The target was the AbiEi antitoxin C-terminal domain-containing protein from the DPANN group.

Target sequence: MKQTNLYQIKELALKSGRAVYSIQQLANLIKKPKSIAKVYSSRLVNKGLAKRILQGKISFIDDDFIIASQLIEPSYISLTSALLFHKLIQQMPANVECVTTKNSRRYKNAGIVYHKIPCSLFYGYEKYKNGPSYIFAADAEKALVDSVYLNSISKNSIGEMLSKLDKKKLEDYINRFKGRGKKKLVKALL

Starting minibinder sequence: NIEEKELKALKFFKKLGVDNDDDDDDGDLSPEELDEFEELIDEFEKNDPNALEKIFAEYEEYKKQ

The predicted pose of the binder on its target:
């Protein structure tokens, strides 16, 4: 890219479909060294063309689900946030709730929580188009399974949700769990 | 004066933290300093759309002193 301006950089990012960029990812996008990418990152934020999420991480789209899906990878939105996404609950959670195979972490200022799960349980999610970008989110059944597994849902809420879900799919997901986790899921959901 | 303005731009590069390989270091420019930096870059880019990269190359040489 011989001539680079801030609006062209935002257009490149939106065309790529990815919203959240580390400094290295921005450097790759604009085909410049990381040191120059730091300059562009600061300029993009100052002009209001991107939002700083963390030090070294910006987003070209100010959408909580998009940011959460792309900030820590691999991850997917789950728990109450995914239940809301699938319209199984109406109450907005205080944070965007995600699961990841990486360490659990709360980003208080960004309003995002990542819960670690074993790699063997990292399934039952899909990529969804979300405006010019995407999210990763659990399907409705896995959102409930994850919620029970991680103790994030009250037993009183489960019954109504079960009537709206594919019970064979729930069984298939639960059968991939082992030990006490599986027993808890069978007791609560089956 | 062009040399004076280039020196000012180099000082802004340093404050932006471009020398730090730590991606978590975003530098330390106030909004007023960022606006001043943007005015300098706009002025340089009027005559050369690649001015930012050329000034950065001068910064890299300046660091070697």
């Amino acid at each position: 890219m011989k001539q680079t301006n801030l609006y062209q950089i935002k257009e490149l990012a939106l065309k790529s479909g990815r919203a959240v960029y580390s400094i290295q990812q921005l450097a790759n996008l604009i085909k410049k060294p990381k040191s120059i990418a730091k300059v562009y990152s600061s300029r993009l934020v100052n002009k209001g063309l991107a939002k700083r999420i963390l030090q070294g991480k910006i987003s070209f789209i100010d959408d909580d689900f998009i940011i959460a899906s792309q900030l820590i990878e691999p991850s997917y939105i789950s728990l109450t946030s995914a239940l809301l996404f699938h319209k199984l609950i109406q109450q907005m959670p205080a944070n965007v709730e995600c699961v990841t195979t990486k360490n659990s972490r709360r980003y208080k200022n960004a309003g995002i929580v990542y819960h670690k799960i074993p790699c063997s349980l990292f399934y039952g999610y899909e990529k969804y188009k979300n405006g010019p970008s995407y999210i990763f989110a659990a399907d409705a059944e896995k959102a409930l399974v994850d919620s029970v597994y991680l103790n994030s849902i009250s037993k009183n809420s489960i019954g109504e949700m079960l009537s709206k879900l594919d019970k064979k799919k729930l069984e298939d997901y639960i059968n991939r769990f082992k030990g006490r986790g599986k027993k808890k899921l069978v007791k609560a959901l089956l | 004066n062009i040399e004076e303005k280039e020196l000012k731009a180099l000082k802004f590069f340093k404050k932006l933290g471009v020398d730090n390989d730590d991606d978590d270091d975003d530098g330390d420019l106030s909004p007023e300093e960022l606006d001043e930096f943007e005015e300098l870059i706009d002025e340089f880019e009027k005559n050369d759309p690649n001015a930012l990269e050329k000034i950065f190359a001068e910064y890299e040489e300046y660091k070697k002193q």

All structures and effects on binding were computational predictions rather than measurements.

## Round 1

Binder loop residue Asp26 was changed to Ile, and Asp35 in helix 2 to Ser. Neither had assignable contacts, because the starting design could not be placed reliably on the target. With these edits, the complex was predicted to form about as readily as before. The placement remained uncertain, and the starting design stayed the running best.

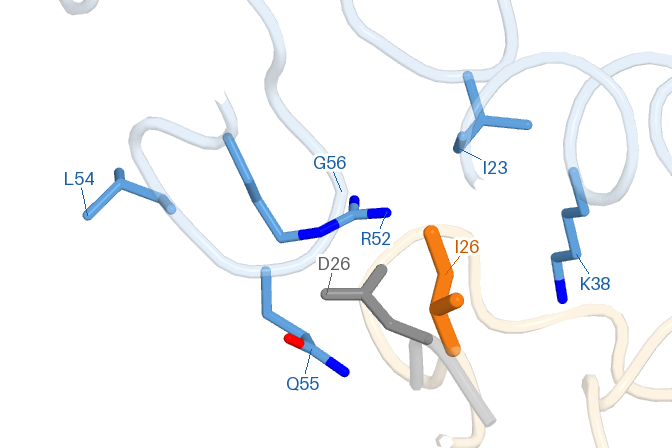
Binder Asp26 to Ile, with the old side chain in gray, the new one in orange, and target residues including Lys38, Arg52 and Gln55 in blue. Only one of the repeated predictions is pictured each time, with dashes for its possible hydrogen bonds; the text follows the consensus of the predictions, so the two can differ.

## Round 2

The binder edits were Asp23 to Lys in the loop and Glu38 to Asp in helix 2, again without reliable prior contacts. Their predicted consequence was greatly strengthened binding, and both were carried forward.

Lys23 made a backbone hydrogen bond to target Lys38. Asp38 formed salt bridges with target Arg43 and Lys47, packed against the latter, and hydrogen-bonded to target Asn46. The shorter acid may have suited this basic patch, but the round did not separate the two edits.

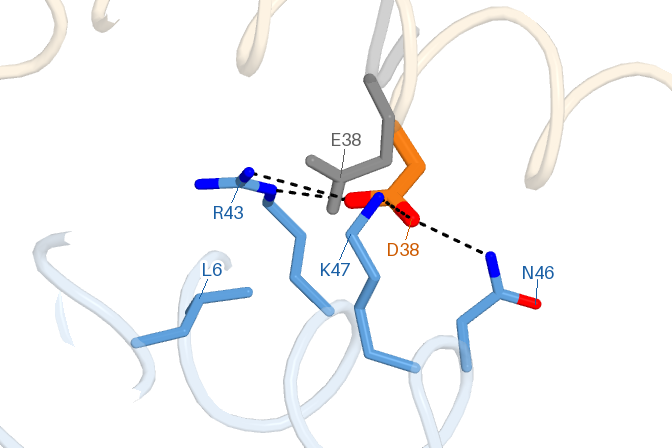
Binder Glu38 to Asp, with target Leu6, Arg43, Asn46 and Lys47.

## Round 3

Binder Glu45 in helix 2 was changed to Thr. The glutamate had packed against target Asn5, hydrogen-bonded to target Asn5 and Tyr40, and formed a salt bridge with target Arg43. Predicted binding after the edit was much weaker than for the running best.

Thr45 only grazed target Lys2 and Gln3. Binder Pro49 also lost its backbone hydrogen bond to target Asn5, and binder Phe56 its packing against target Ile36. Threonine probably lacked the reach and charge to hold this polar cluster together.

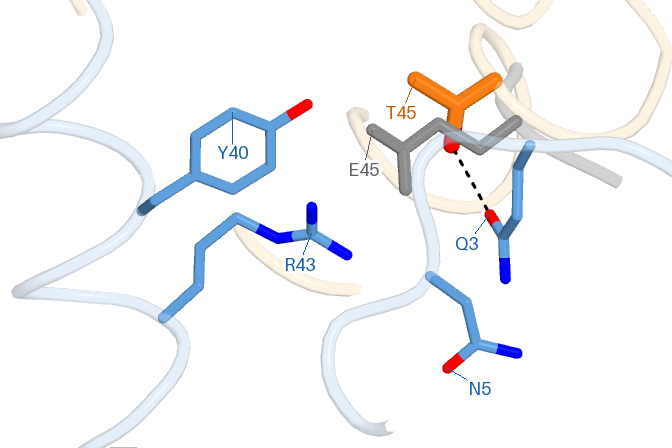
Binder Glu45 to Thr, with target Gln3, Asn5, Tyr40 and Arg43.

## Round 4

Binder Asp26 to Arg was combined with Asp35 to Ser. Asp26 had made a hydrogen bond to target Ser42 and a salt bridge with target Arg52, while Asp35 had hydrogen-bonded to target Asn46. The modelled outcome was a complex of essentially unchanged stability, and neither edit was kept.

Arg26 lay against target Arg52, bringing like charges together, and Ser35 scarcely reached target Asn46. The loop traded several contacts, gaining hydrogen bonds from binder Asp22 to target Gln55 and from binder Asp25 to target Ser41. This rearrangement may have offset the losses.

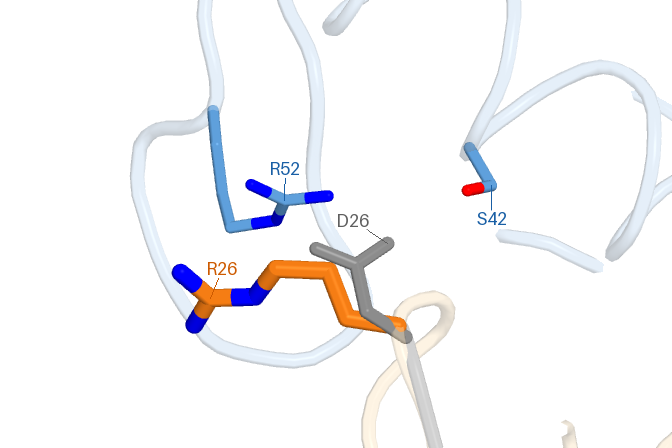
Binder Asp26 to Arg, with target Ser42 and Arg52.

## Round 5

Binder Val18, a loop residue resting against target Ser35, was changed to Thr. The variant was predicted to associate far less readily than the running best.

Thr18 made only marginal contact with target Lys38. Binder Asp24 lost its contacts with target Lys38 and Gln55, although binder Phe13 gained packing against target Val39. Since threonine and valine are similar in shape, the likely cause was the replacement of a methyl group by a polar hydroxyl.

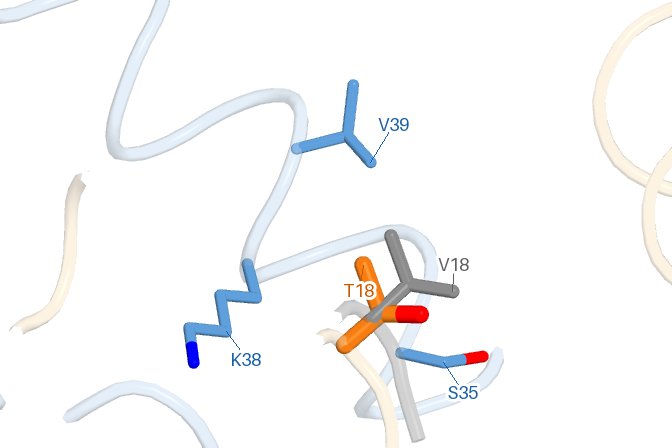
Binder Val18 to Thr, with target Ser35, Lys38 and Val39.

## Round 6

The binder edits were Leu16 to Val in helix 1 and Asp21 to Asn in the loop. Leu16 had packed against target Val39, and Asp21 had formed a salt bridge with target Lys34. With both edits, the complex was expected to form far less readily.

The binder could no longer be positioned with confidence. Shortening the hydrophobic side chain, neutralizing the acid, or both could have been responsible.

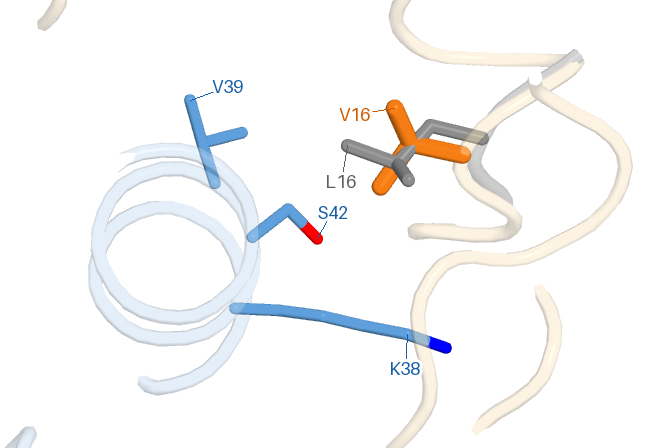
Binder Leu16 to Val, with target Lys38, Val39 and Ser42.

## Round 7

Binder Leu34 in helix 2 was changed to Arg, and Glu53 in helix 3 to Tyr. Leu34 had lightly touched target Ser42 and Asn46, while Glu53 had lain against target Lys32 in a salt bridge. The computed consequence was roughly preserved binding, and the running best was retained.

Arg34 just brushed target Asn46. Tyr53 packed against target Lys32 and Ile36, and binder Phe13 against target Val39. The added nonpolar contact may have compensated for the missing salt bridge.

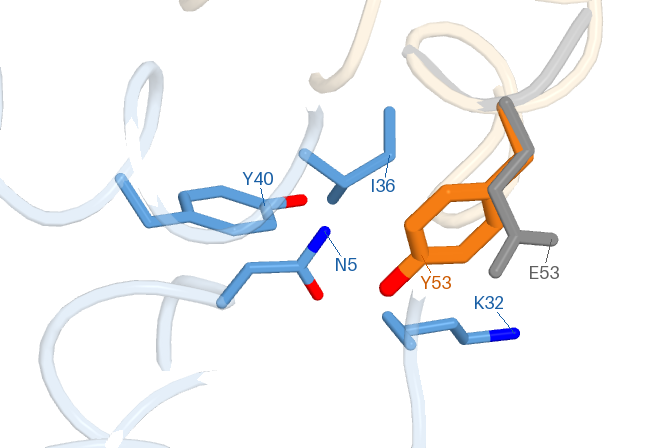
Binder Glu53 to Tyr, with target Asn5, Lys32, Ile36 and Tyr40.

## Round 8

Binder Ile41 to Leu in helix 2 was paired with Glu60 to Gln in helix 3. Ile41 had packed against target Arg43, whereas Glu60 had no persistent target contact. Predicted binding after these edits was stronger, and the variant became the running best.

Leu41 still rested on target Arg43, and Gln60 remained without a steady partner. Target Ser35 gained hydrogen bonds from the backbone of binder Val18 and from binder Asp19. Leucine's greater helix propensity or the reduced negative charge may have helped, but contacts at the edited positions did not explain the gain.

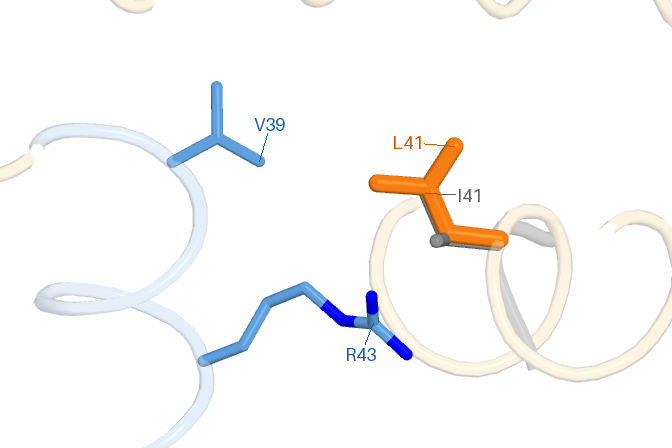
Binder Ile41 to Leu, with target Val39 and Arg43.

## Round 9

Binder Lys23, which by then only skimmed target Lys38 and Gln55, was reverted to Asp. The predicted outcome was a strongly destabilized complex.

Asp23 formed a salt bridge with target Lys34, while binder Asp21 lost its own. Binder Asp19 and Asn20 lost hydrogen bonds to target Ser35 and Lys38, respectively, although binder Asp25 gained one to that lysine. The reversion showed that Lys23 mattered despite its slight contacts, perhaps because it eased repulsion within the aspartate-rich loop and kept its neighbours aligned.

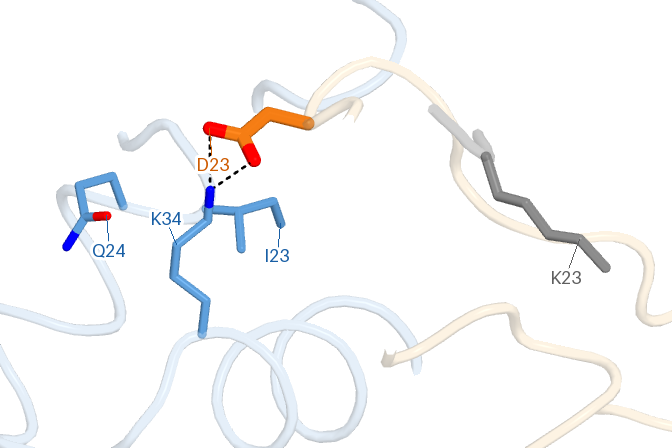
Binder Lys23 to Asp, with the old binder laid onto the new pose, beside target Ile23, Gln24 and Lys34.

## Round 10

Binder Val18 was changed to Leu. The valine had engaged target Ser35 through packing and a backbone hydrogen bond. The variant was modelled as associating much less readily than the running best.

Leu18 packed against target Lys38 and Val39 instead, and binder Asp19, Asn20 and Asp21 lost their polar contacts with target Ser35, Lys38 and Lys34. Together with the threonine result, this suggested that the position needed a side chain both compact and nonpolar.

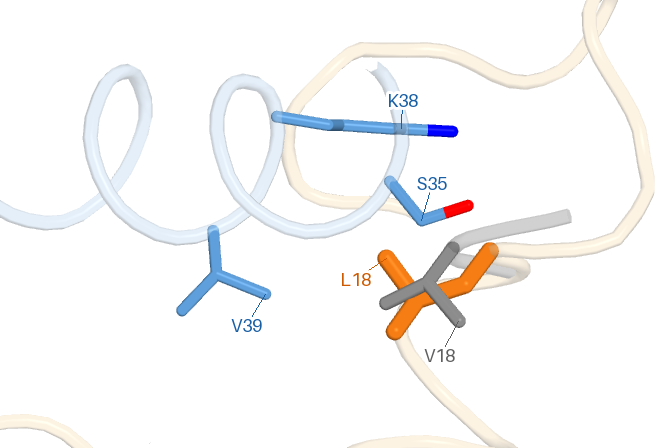
Binder Val18 to Leu, with target Ser35, Lys38 and Val39.

## Round 11

The binder edits were Asp25 to Gly and Glu45 to Phe. In the loop, Asp25 had packed against target Arg52 and Gln55, formed a salt bridge with that arginine, and hydrogen-bonded to the backbone of target Gly56. Glu45 had linked target Asn5, Tyr40 and Arg43. With these edits, the complex was predicted to form far less readily.

No dependable placement emerged. Removing two well-connected carboxylates probably cost the binder its anchoring, although their shares of the loss could not be separated.

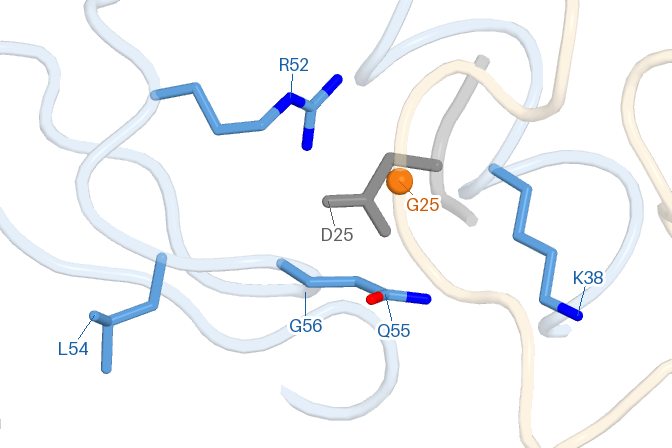
Binder Asp25 to Gly, with target residues including Arg52, Gln55 and Gly56.

## Round 12

Binder Leu52 in helix 3, which had packed against target Ile36, Val39 and Tyr40, was changed to Val. The predicted consequence was strengthened binding, and the edit was carried forward.

Val52 retained only the packing against target Tyr40. However, binder Phe13 now met target Val39, and binder Asp25 gained a backbone hydrogen bond to target Ser42. The smaller side chain may have let the rest of the binder settle more closely onto the target helix.

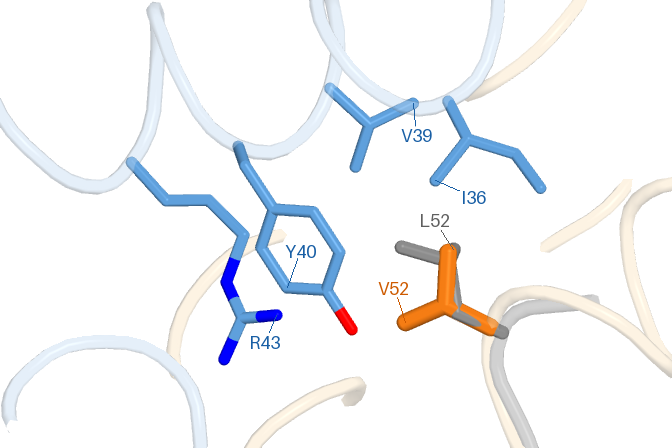
Binder Leu52 to Val, with target Ile36, Val39, Tyr40 and Arg43.

## Round 13

In binder helix 2, Phe37 was changed to Ile and Asp38 to Glu. Phe37 had packed against target Val39. Asp38 had made packing contacts and salt bridges with target Arg43 and Lys47, plus a hydrogen bond to target Asn46. Computed binding after these edits was much weaker.

Ile37 had no lasting target contact. Glu38 kept the packing and the salt bridge with target Arg43 but lost the other polar contacts. The loop's contacts also shifted, and binder Asp25 lost its salt bridge with target Arg52. Either the missing aromatic ring or the longer acid could have accounted for the decline.

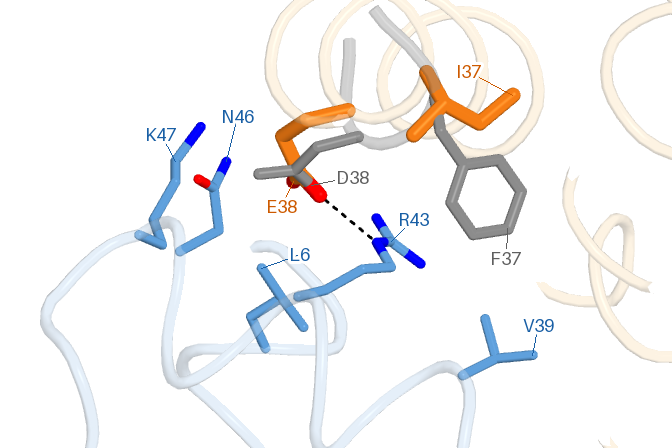
Binder Phe37 to Ile and Asp38 to Glu, with target residues including Val39, Arg43, Asn46 and Lys47.

## Round 14

Binder Leu34, which in the running best lay against target Asn46, was changed to Lys. The modelled outcome left the complex about as stable as before, and the edit was not adopted.

Lys34 made only glancing contact with target Ser42 and Asn46, and binder Asp25 lost its backbone hydrogen bond to target Ser42. As with arginine earlier, the tolerance suggested a peripheral position.

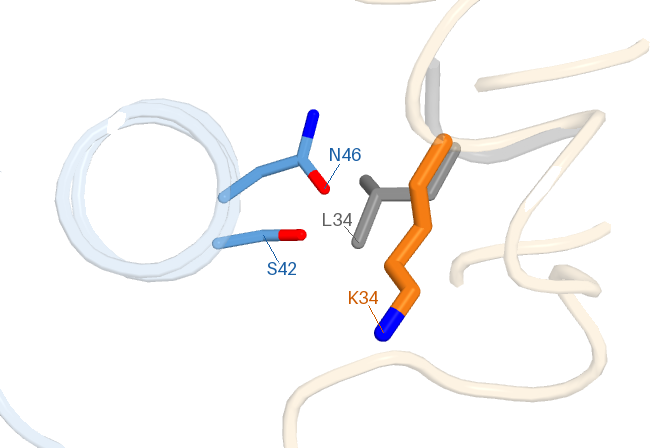
Binder Leu34 to Lys, with target Ser42 and Asn46.

## Round 15

Binder Asp25 to Gly was combined with Val52 to Phe. Asp25 had engaged target Ser42, Arg52, Gln55 and Gly56, and Val52 had rested on target Tyr40. The variant was predicted to associate far less readily than the running best.

Gly25 kept only a backbone hydrogen bond to target Gln55. Phe52 spread across target Ile36, Val39 and Tyr40, but the binder loop lost hydrogen bonds to target Ser35 and Lys38. A loosened loop, excess bulk at binder position 52, or both were plausible causes.

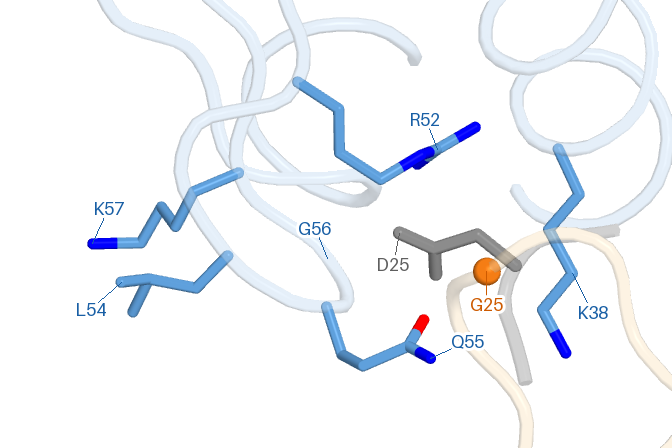
Binder Asp25 to Gly, with target residues including Lys38, Arg52, Gln55 and Gly56.

## Round 16

Binder loop residue Asn20, which had made a backbone hydrogen bond to target Lys38, was changed to His. With this edit, the complex was expected to form about as readily, and the running best stood.

His20 made the same bond, presumably because a backbone interaction depended little on the side chain.

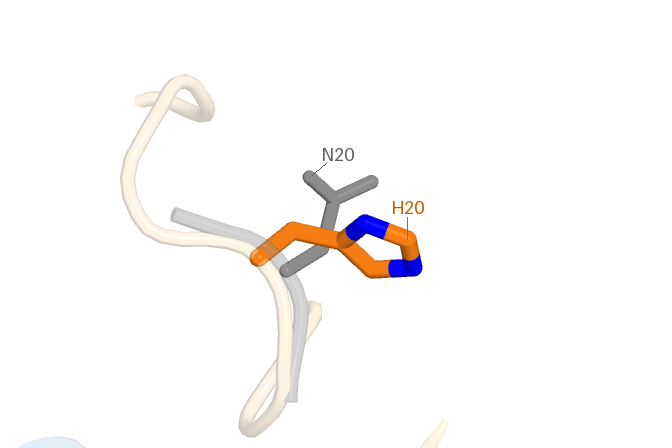
Binder Asn20 to His, with no target residue close enough to be drawn.

## Round 17

In binder helix 2, Leu34 to Lys was paired with Lys46 to Glu. Leu34 had packed against target Asn46, while Lys46 had no consistent target contact. The predicted consequence was approximately preserved binding, and neither edit was kept.

The contact changes matched those of round 14, and Glu46 found no steady partner. The charge reversal was probably tolerated because it lay outside the interface.

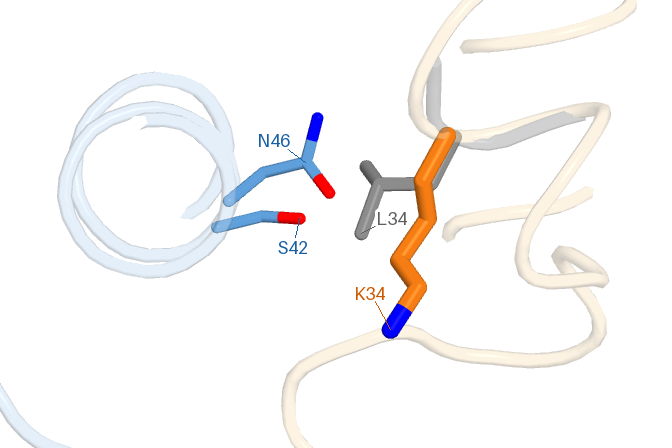
Binder Leu34 to Lys, beside target Ser42 and Asn46.

## Final design and target preferences

The overall best design came from round 12 and carried Asp23 to Lys, Glu38 to Asp, Ile41 to Leu, Leu52 to Val and Glu60 to Gln. Its interface was modelled with confidence, and its predicted binding was far stronger than that of the starting design.

Final sequence: NIEEKELKALKFFKKLGVDNDDKDDDGDLSPEELDEFDELLDEFEKNDPNAVEKIFAEYQEYKKQ

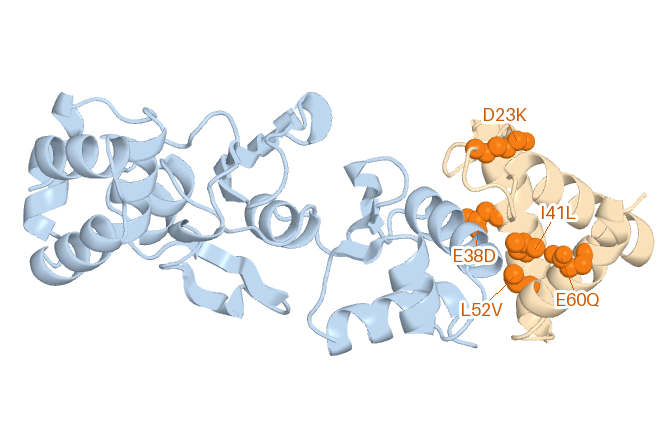
The whole final complex, with the target in pale blue, the binder in pale orange, and side chains differing from the start as orange spheres.

The predictions favored acidic side chains facing the target's basic and polar residues. In binder helix 2, Asp38 and Asp42 paired with target Arg43 and Lys47, while the longer Glu45 reached target Asn5, Tyr40 and Arg43. In the binder loop, Asp21 paired with target Lys34 and Asp25 with target Arg52, but lysine was preferred over another aspartate at binder position 23.

They also favored nonpolar side chains of suitable size. Binder Phe13, Leu16 and Phe37 surrounded target Val39, binder Leu41 lay against target Arg43, and binder Phe56 covered target Ser35 and Ile36. At binder positions 18 and 52, compact valine was preferred to leucine.

The binder changes to avoid, according to the predictions, were a polar or larger residue at position 18, aspartate at 23 and a short neutral residue at 45. Val16 with Asn21, Ile37 with Glu38, and Gly25 with Phe45 or Phe52 were disfavored as pairs. Binder positions 20, 26, 34, 35, 46 and 53 tolerated the replacements tried, mostly in combination, without a predicted gain.